The target here is a glycosyltransferase from Stenotrophomonas, possibly just one domain of it, and the binder is a 63-residue minibinder.

Target sequence: MIQIFASVGTQAPFPRLIDYVSQWLSVNSEAVGYAQSGPSSTAPSFGGAAMISMPEFSRRISECDVLVTHAGMGNIIRALEEGVPAVIIPRQHRLGEHVNDHQVDTAAEFSMVPGIFVCSSADEFEVAMRKALAHDRGPAKAGSLEKEKLLQSIRDFLSAG
Starting binder: PSEELVREVLEIARRRLRAIVAIPGLSRPDRRIAIYYVLKGLSDKYGVDYDFLDSQQDDLIYN

Structure prediction before any mutation:
């Protein structure tokens, strides 16, 4: 069974993301999904909870085949650390999903990163899921090594300044 | 956290975020990752909510 983990962050529900996943699962019978659907949300019909513990989040992201997530930096970084393909749906201000378009900007900046697949519509979601499932997962450590170099460069720069 | 602590943390964040955006040759994804770790570190150290700090990002950098 293909395992899809969806996570929308801890600040607000994200019905559009949950709807995309639900519709996709309805026509992809070889997949199962679980969603952390956000505060003040009802559990998705395909399975989930509004909030989950950090250990459960860590377990689900390490075990899933694809992460479907809002464009929150915490979830993006976790996908990169775990080497999990991520389909990213940015919250949009015009749809009442966020106070501004910060997530749209974040998603755009990560759109060329291997393993990251950005979408903003149901049609694009179908394409993004196909690309994510076909993505050849590299070793998780490759991302970790580049992360360590980045963090060290920043620490060195801030200390020198 | 007190209003005074929050203001103090915002000033630390302002200085660090402006330093990050001034790093020559830093890619856009790496900039966003660096900003995340700075704000997360301040949140963990001082108890100021991460999502609040994140919401202030543009003001801290440009205003």
């Amino acid at each position: 069974m293909i395992q899809i983990f969806a996570s929308v962050g801890t600040q607000a529900p994200f019905p559009r993301l949950i709807d995309y996943v639900s519709q996709w699962l309805s026509v992809n019978s070889e997949a199962v999904g679980y969603a952390q659907s956000g505060p003040s949300s009802t559990a998705p019909s395909f399975g989930g909870a509004a909030m989950i513990s950090m250990p459960e989040f860590s377990r689900r992201i390490s075990e899933c085949d694809v992460l479907v997530t809002h464009a929150g930096m915490g979830n993006i970084i976790r996908a990169l650390e775990e080497g999990v393909p991520a389909v990213i749906i940015p919250r949009q201000h015009r749809l009442g999903e966020h106070v501004n378009d910060h997530q749209v900007d974040t998603a755009a900046e990560f759109s060329m990163v291997p393993g990251i697949f950005v979408c903003s519509s149901a049609d694009e979601f179908e394409v993004a899921m196909r690309k994510a499932l076909a993505h050849d997962r590299g070793p998780a450590k490759a991302g970790s090594l580049e992360k360590e170099k980045l963090l060290q460069s920043i620490r060195d720069f801030l200390s020198a300044g | 956290p007190s209003e005074e602590l929050v203001r103090e943390v915002l000033e630390i964040a302002r200085r660090r975020l402006r330093a990050i955006v001034a790093i020559p040759g830093l890619s856009r994804p790496d900039r966003r990752i660096a900003i995340y770790y700075v704000l997360k570190g301040l949140s963990d150290k001082y108890g100021v909510d991460y999502d609040f700090l994140d919401s202030q990002q543009d003001d801290l950098i440009y205003n």

Every structure and every ranking below is a computed prediction that rests on a model's judgement of the interface, and nothing was measured.

The first step was Ile33Leu, in the binder's second helix. Ile33 sat against the target's Ile77 and Phe110, an oily patch. The substitution ranked lower than the baseline, so Ile33 stayed. The model could not place Leu33 with any certainty, so there are no new contacts to compare. Both side chains are oily and equal in size, differing only in where they branch, which hints that shape matters at this spot.

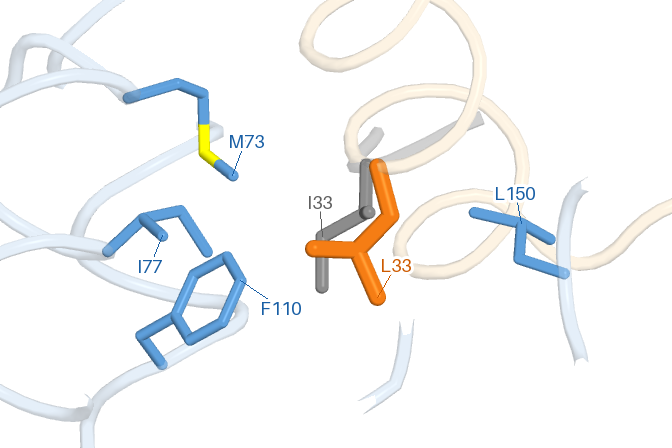
Ile33Leu near the target's Met73, Ile77, Phe110 and Leu150, with the old side chain in gray, the new one in orange and the target's residues in blue. Dashes in these pictures mark polar contacts in a single prediction; the description keeps to bonds found in a majority of the models.

Next came Asp30Asn, also in helix 2. Asp30 rested against the target's Leu150. The predicted effect was neutral, and the baseline kept its Asp. Asn30 made the same contact with Leu150. The two side chains are nearly the same size, so the negative charge seems to count for little here.

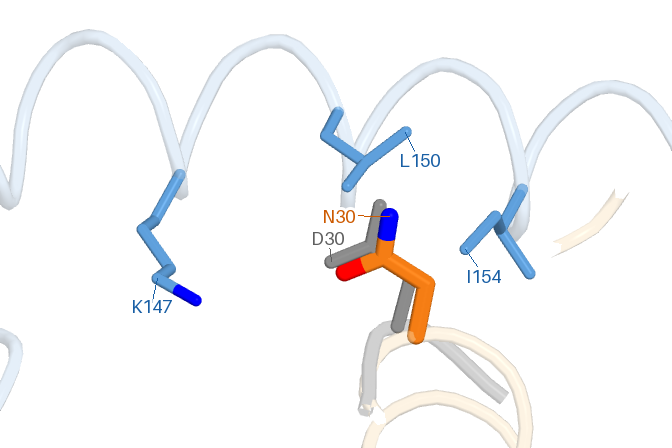
Asp30Asn near the target's Lys147, Leu150 and Ile154.

Then Arg32Trp, one helix turn on from Arg28. Arg32 was a busy residue: it lay against the target's Met73, Thr106 and Phe110, hydrogen-bonded to Thr106 and formed a salt bridge with the target's Glu109. With Trp the predicted effect was negative, and Arg32 was retained. No reliable position emerged for Trp32. A likely reason is charge, since Trp is large enough to fill space but cannot pair with an acidic Glu.

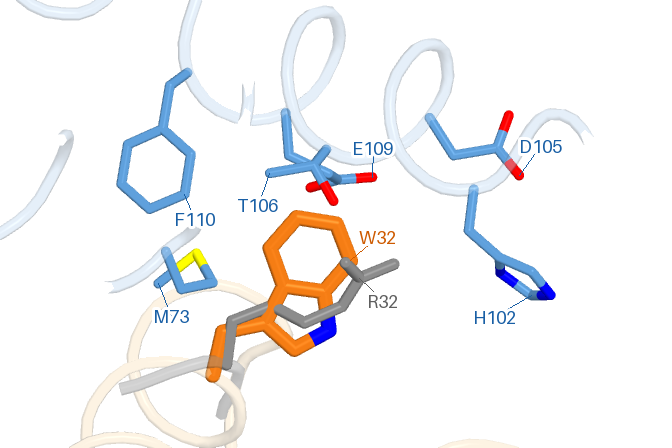
Arg32Trp near the target's Met73, His102, Asp105, Thr106, Glu109 and Phe110.

The following step moved to helix 1 with Ala19Arg. Ala19 is small and only grazed the target's Phe157 and Leu158. This substitution ranked higher, and Arg19 became part of the new baseline. The Arg side chain was modelled lying along Phe157, Leu158 and Gly161, with hydrogen bonds to the backbone of the first two. The probable reason is reach: a long, polar side chain can touch a surface that Ala is too short to use.

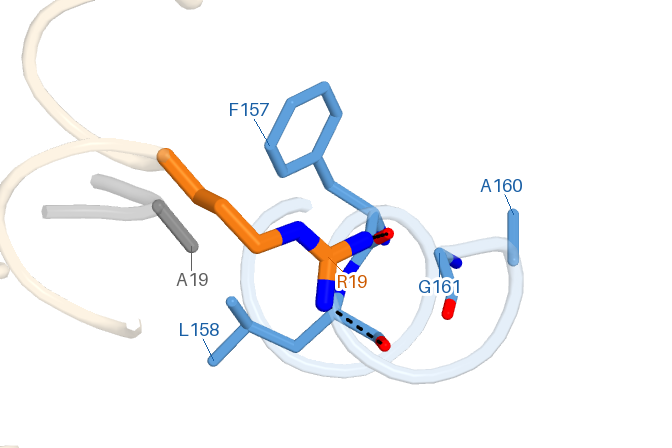
Ala19Arg near the target's Phe157, Leu158, Ala160 and Gly161.

Position 19 was then changed again, this time Arg19Trp, replacing the side chain with the backbone hydrogen bonds and the three neighbors just described. It ranked lower than the baseline, and Arg19 stayed. Trp19 kept only the contact with Phe157, and elsewhere the binder's Tyr37 lost its hydrogen bond to the target's Lys147. Trp is big but has no charge and little polarity, which may suit this spot poorly.

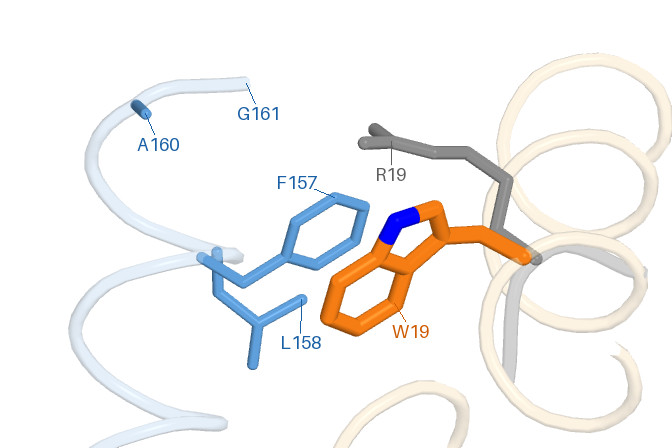
Arg19Trp near the target's Phe157, Leu158, Ala160 and Gly161.

Arg32His returned to helix 2. In the current baseline Arg32 touched the target's Met73, Thr106 and Phe110, held its salt bridge with Glu109 and hydrogen-bonded to His102. The predicted effect was negative, so Arg32 remained. His32 still lay against Met73, Glu109 and Phe110, but the salt bridge and the hydrogen bond were gone, as was the one from the binder's Tyr37 to Lys147. His is shorter than Arg and mostly uncharged at neutral pH, so, as with Trp, the missing positive charge is a reasonable suspect.

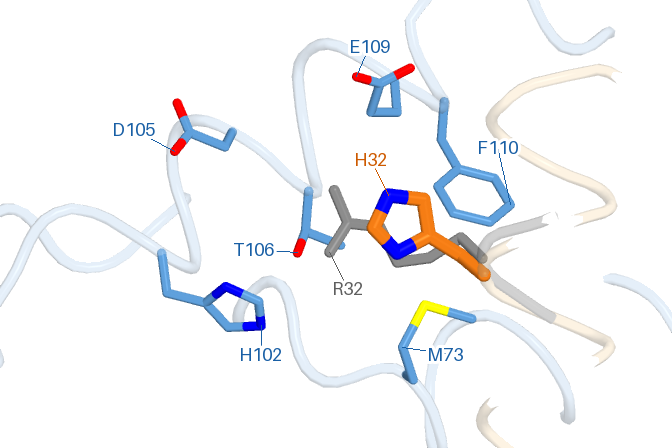
Arg32His near the target's Met73, His102, Asp105, Thr106, Glu109 and Phe110.

Asp54Ser came next, in helix 3. Asp54 made a hydrogen bond to the target's His102. The result was level with the baseline, which was left unchanged. Ser54 is shorter and only just reached His102. Losing that bond at no predicted cost suggests it was not contributing much.

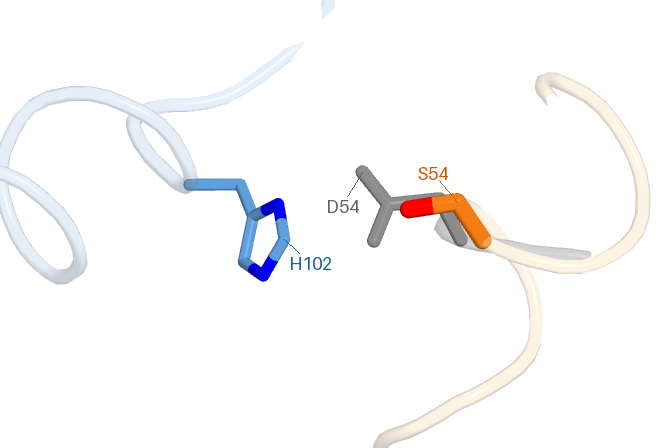
Asp54Ser near the target's His102.

In Tyr37Trp, the residue replaced was a helix 2 Tyr lying against the target's Ile77 and Leu151 and hydrogen-bonded to Lys147. There was no real change in ranking, and Tyr37 was kept. Trp37 settled on Leu151 and Arg155 instead, while the binder's Ile20 picked up a contact with Leu158. One large aromatic ring stood in for another, so the new contacts may simply have made up for the old.

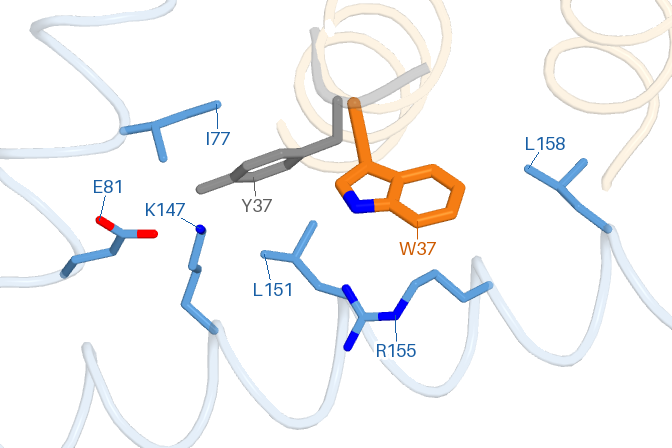
Tyr37Trp near the target's Ile77, Glu81, Lys147, Leu151, Arg155 and Leu158.

Ile23Leu altered the loop before helix 2, where Ile23 sat on the target's Phe157. The substitution ranked about even with the baseline, so Ile23 stayed. Leu23 had only light contact with Ile154 and Phe157, and the hydrogen bond between the binder's Tyr37 and Lys147 dropped out. Either oily side chain appears to be acceptable here.

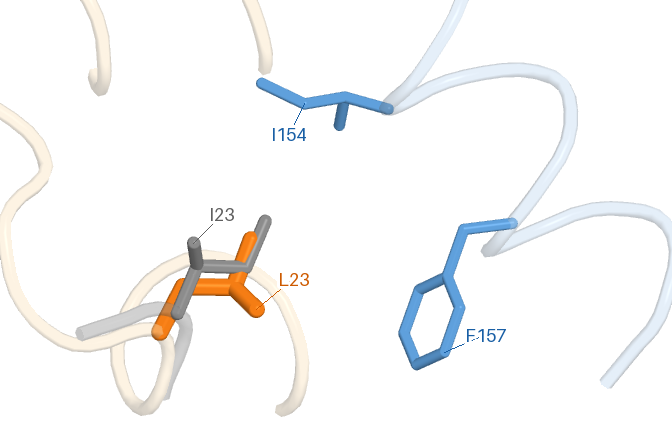
Ile23Leu near the target's Ile154 and Phe157.

Asp30Glu went back to the position beside the target's Leu150, which Asp30 was still touching. Again the predicted effect was neutral, and the baseline did not move. Glu30, one carbon longer, met Leu150 only weakly. Together with the Asn result, this suggests that neither charge nor exact length matters much at position 30.

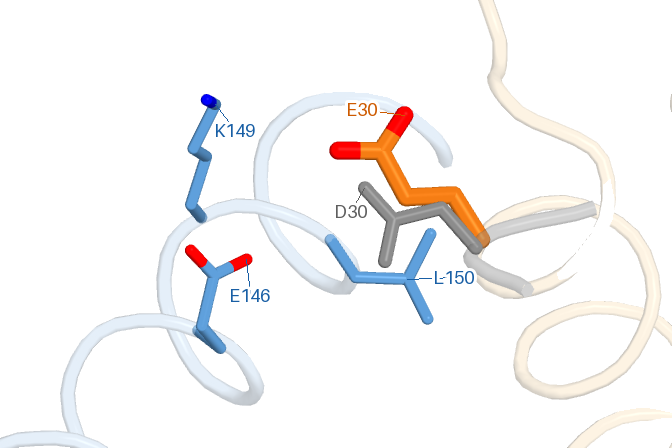
Asp30Glu near the target's Glu146, Lys149 and Leu150.

With Asp54Glu, the residue replaced was again the Asp hydrogen-bonded to the target's His102. This one ranked higher, and Glu54 was carried forward. The contacts do not account for it well: Glu54 lay against His102 without the hydrogen bond, and the binder's Tyr37 lost its bond to Lys147. The added length, with the negative charge kept, may help, but that is a guess.

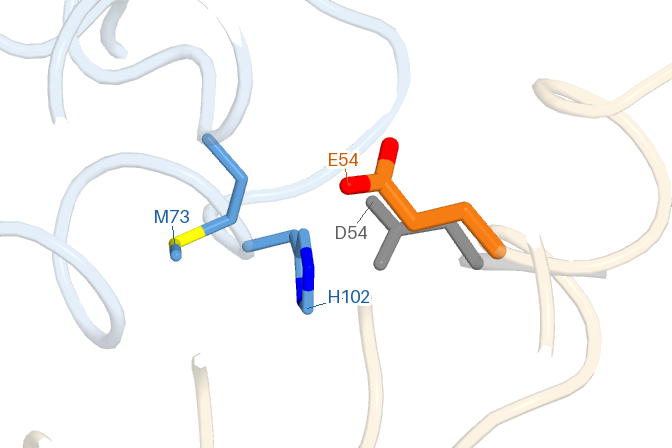
Asp54Glu near the target's Met73 and His102.

Ser55Glu changed the neighboring residue, which had no lasting contact with the target. Its ranking was on a par with the baseline, and Ser55 stayed. Glu55 reached the target's Val99, the binder's Tyr37 regained its hydrogen bond to Lys147, and Gln57 came to rest on His102. A charged side chain against oily Val99 is not an obvious gain, which may be why the extra contacts brought no advantage.

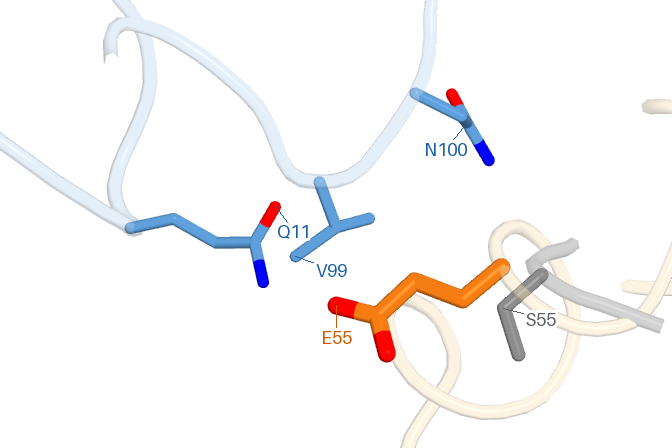
Ser55Glu near the target's Gln11, Val99 and Asn100.

Arg19Lys tested helix 1 once more. Arg19 was bonded to the backbone of the target's Phe157 and Leu158 and also touched Gly161. The two versions came out about equal, and Arg19 was kept. Lys19 touched only Leu158 and made neither hydrogen bond. Since Lys is also long and positively charged, those general features may matter more than the particular bonds Arg made.

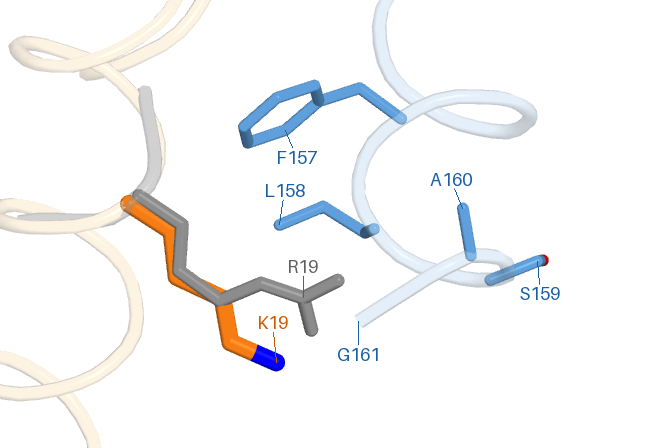
Arg19Lys near the target's Phe157, Leu158, Ser159, Ala160 and Gly161.

In Gln57Val, a helix 3 residue with a faint contact to the target's His102 was replaced. The predicted effect was neutral, and Gln57 stayed. Val57 had no steady contact, and the whole binder shifted in the model. Tyr37 now touched Glu81 and Asp49 gained contact and a hydrogen bond with Thr10, but Pro29 came away from Phe110 and Val113, and Ile33 from Ile77. These gains and losses may have balanced, though the shift makes it impossible to say what Val itself did.

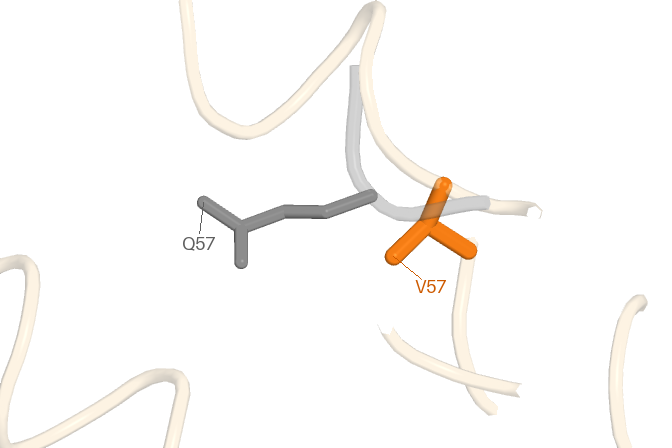
Gln57Val, with the old binder laid onto the new pose and no target residue close enough to be drawn.

Pro29Arg was at the start of helix 2, where Pro29 sat against the target's Phe110 and Val113. It ranked far higher than the baseline, and Arg29 was adopted. Arg29 kept both contacts and added Glu109. Nearby, the binder's Arg32 also touched Asp105 and Glu109, and Asp49 hydrogen-bonded to Thr10, whereas Arg19 lost its bond to the backbone of Phe157 and Tyr37 left Ile77. A positive charge beside an acidic Glu is the simplest explanation, though the surrounding changes may share in it.

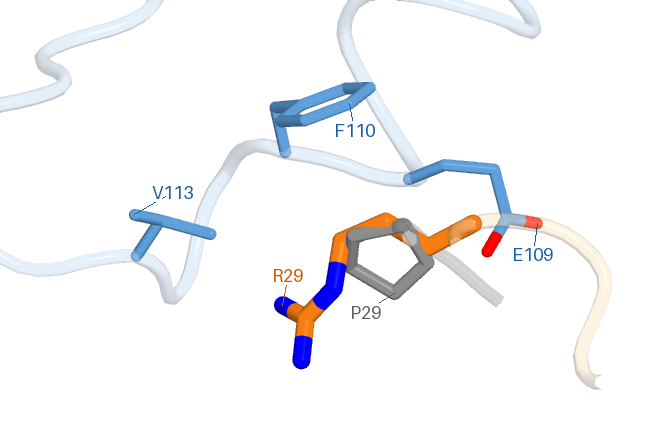
Pro29Arg near the target's Glu109, Phe110 and Val113.

Phe52Leu concerned a helix 3 residue that only brushed the target's Gln11. The ranking held steady, so Phe52 remained. Leu52 made a fuller contact with Gln11, but an oily side chain against a polar one probably offers little.

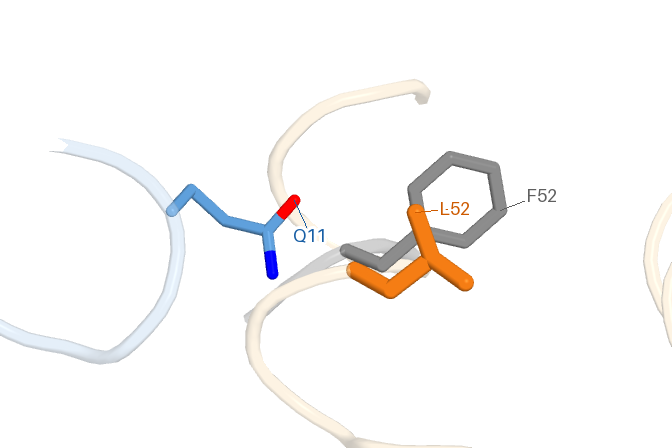
Phe52Leu near the target's Gln11.

Phe52His changed the same residue, with the same light touch on Gln11. Once more there was no meaningful difference, and the baseline stood. His52 touched Gln11 just as lightly, while Arg29 lost Val113 and Tyr37 lost a hydrogen bond to Glu81. Position 52 seems to sit too near the edge of the interface for its chemistry to matter much.

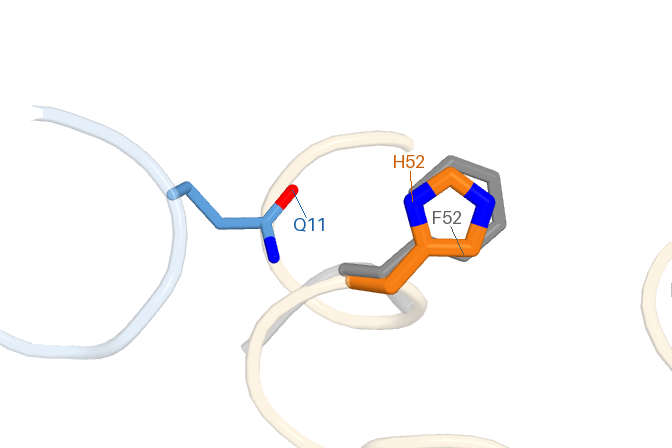
Phe52His near the target's Gln11.

Asp51Asn was also in helix 3. Asp51 hydrogen-bonded to the target's Thr10, including its backbone, and lay against Thr10 and Gln11. The substitution ranked far lower, and Asp51 was kept. Asn51 held one hydrogen bond to Thr10 and its contact with Gln11, but the bond to the backbone was lost. So were the binder's Asp49 bonds to Thr10 and Gln11 and Tyr50's contact with Gly74. Asn is almost the same size as Asp but uncharged, so the negative charge looks important here.

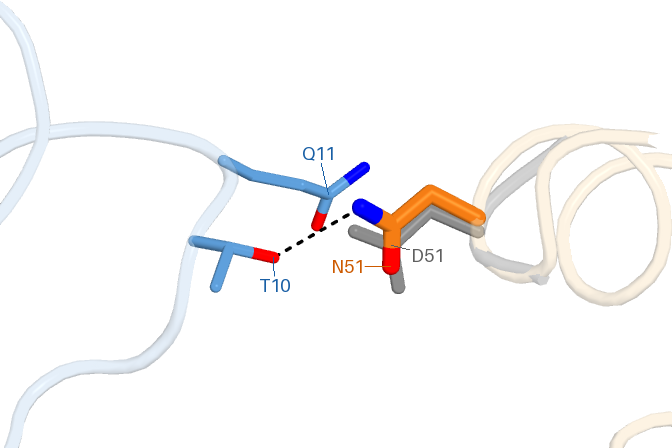
Asp51Asn near the target's Thr10 and Gln11, with the old binder laid onto the new pose.

The best design was therefore the start with Ala19Arg + Pro29Arg + Asp54Glu, which ranked far higher than the starting binder.

Final binder: PSEELVREVLEIARRRLRRIVAIPGLSRRDRRIAIYYVLKGLSDKYGVDYDFLESQQDDLIYN

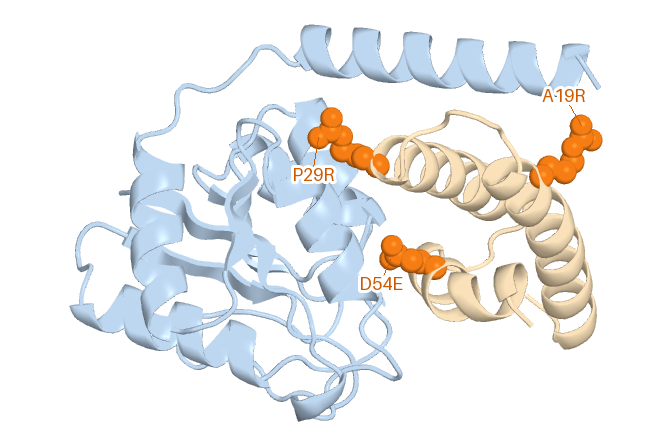
The whole final complex, with the target in pale blue, the binder in pale orange and the side chains that differ from the start as orange spheres.

What do the predictions favor against this target? First, positive charge facing the acidic stretch around Glu109. Arg32 should stay, since both Trp and His ranked lower, and Arg at position 29 gave the largest gain. Arg28 forms a salt bridge with Glu109 in the final model, although it was never varied.

Second, an acidic residue at position 51, facing Thr10 and Gln11; even the close mimic Asn was costly. Asp49 bonds to the same two residues but was not tested.

Third, an oily side chain at position 33 against Ile77 and Phe110, with Ile preferred to Leu. Position 23, by Phe157, accepted either.

Position 19 favors a long, positively charged side chain over Ala or Trp, with Arg and Lys about equal. Its contacts are missing from the final model's confident ones, so hold that lesson loosely. At position 54, Glu was preferred to Asp, and Ser matched Asp; in the final model Glu54 touches Gly72 and bonds to the backbone of Met73.

Positions 30, 37, 52, 55 and 57 tolerated what was tried, so they look like places for adjusting other properties. The main things to avoid are removing the charge at 32 or 51 and putting a bulky aromatic at 19.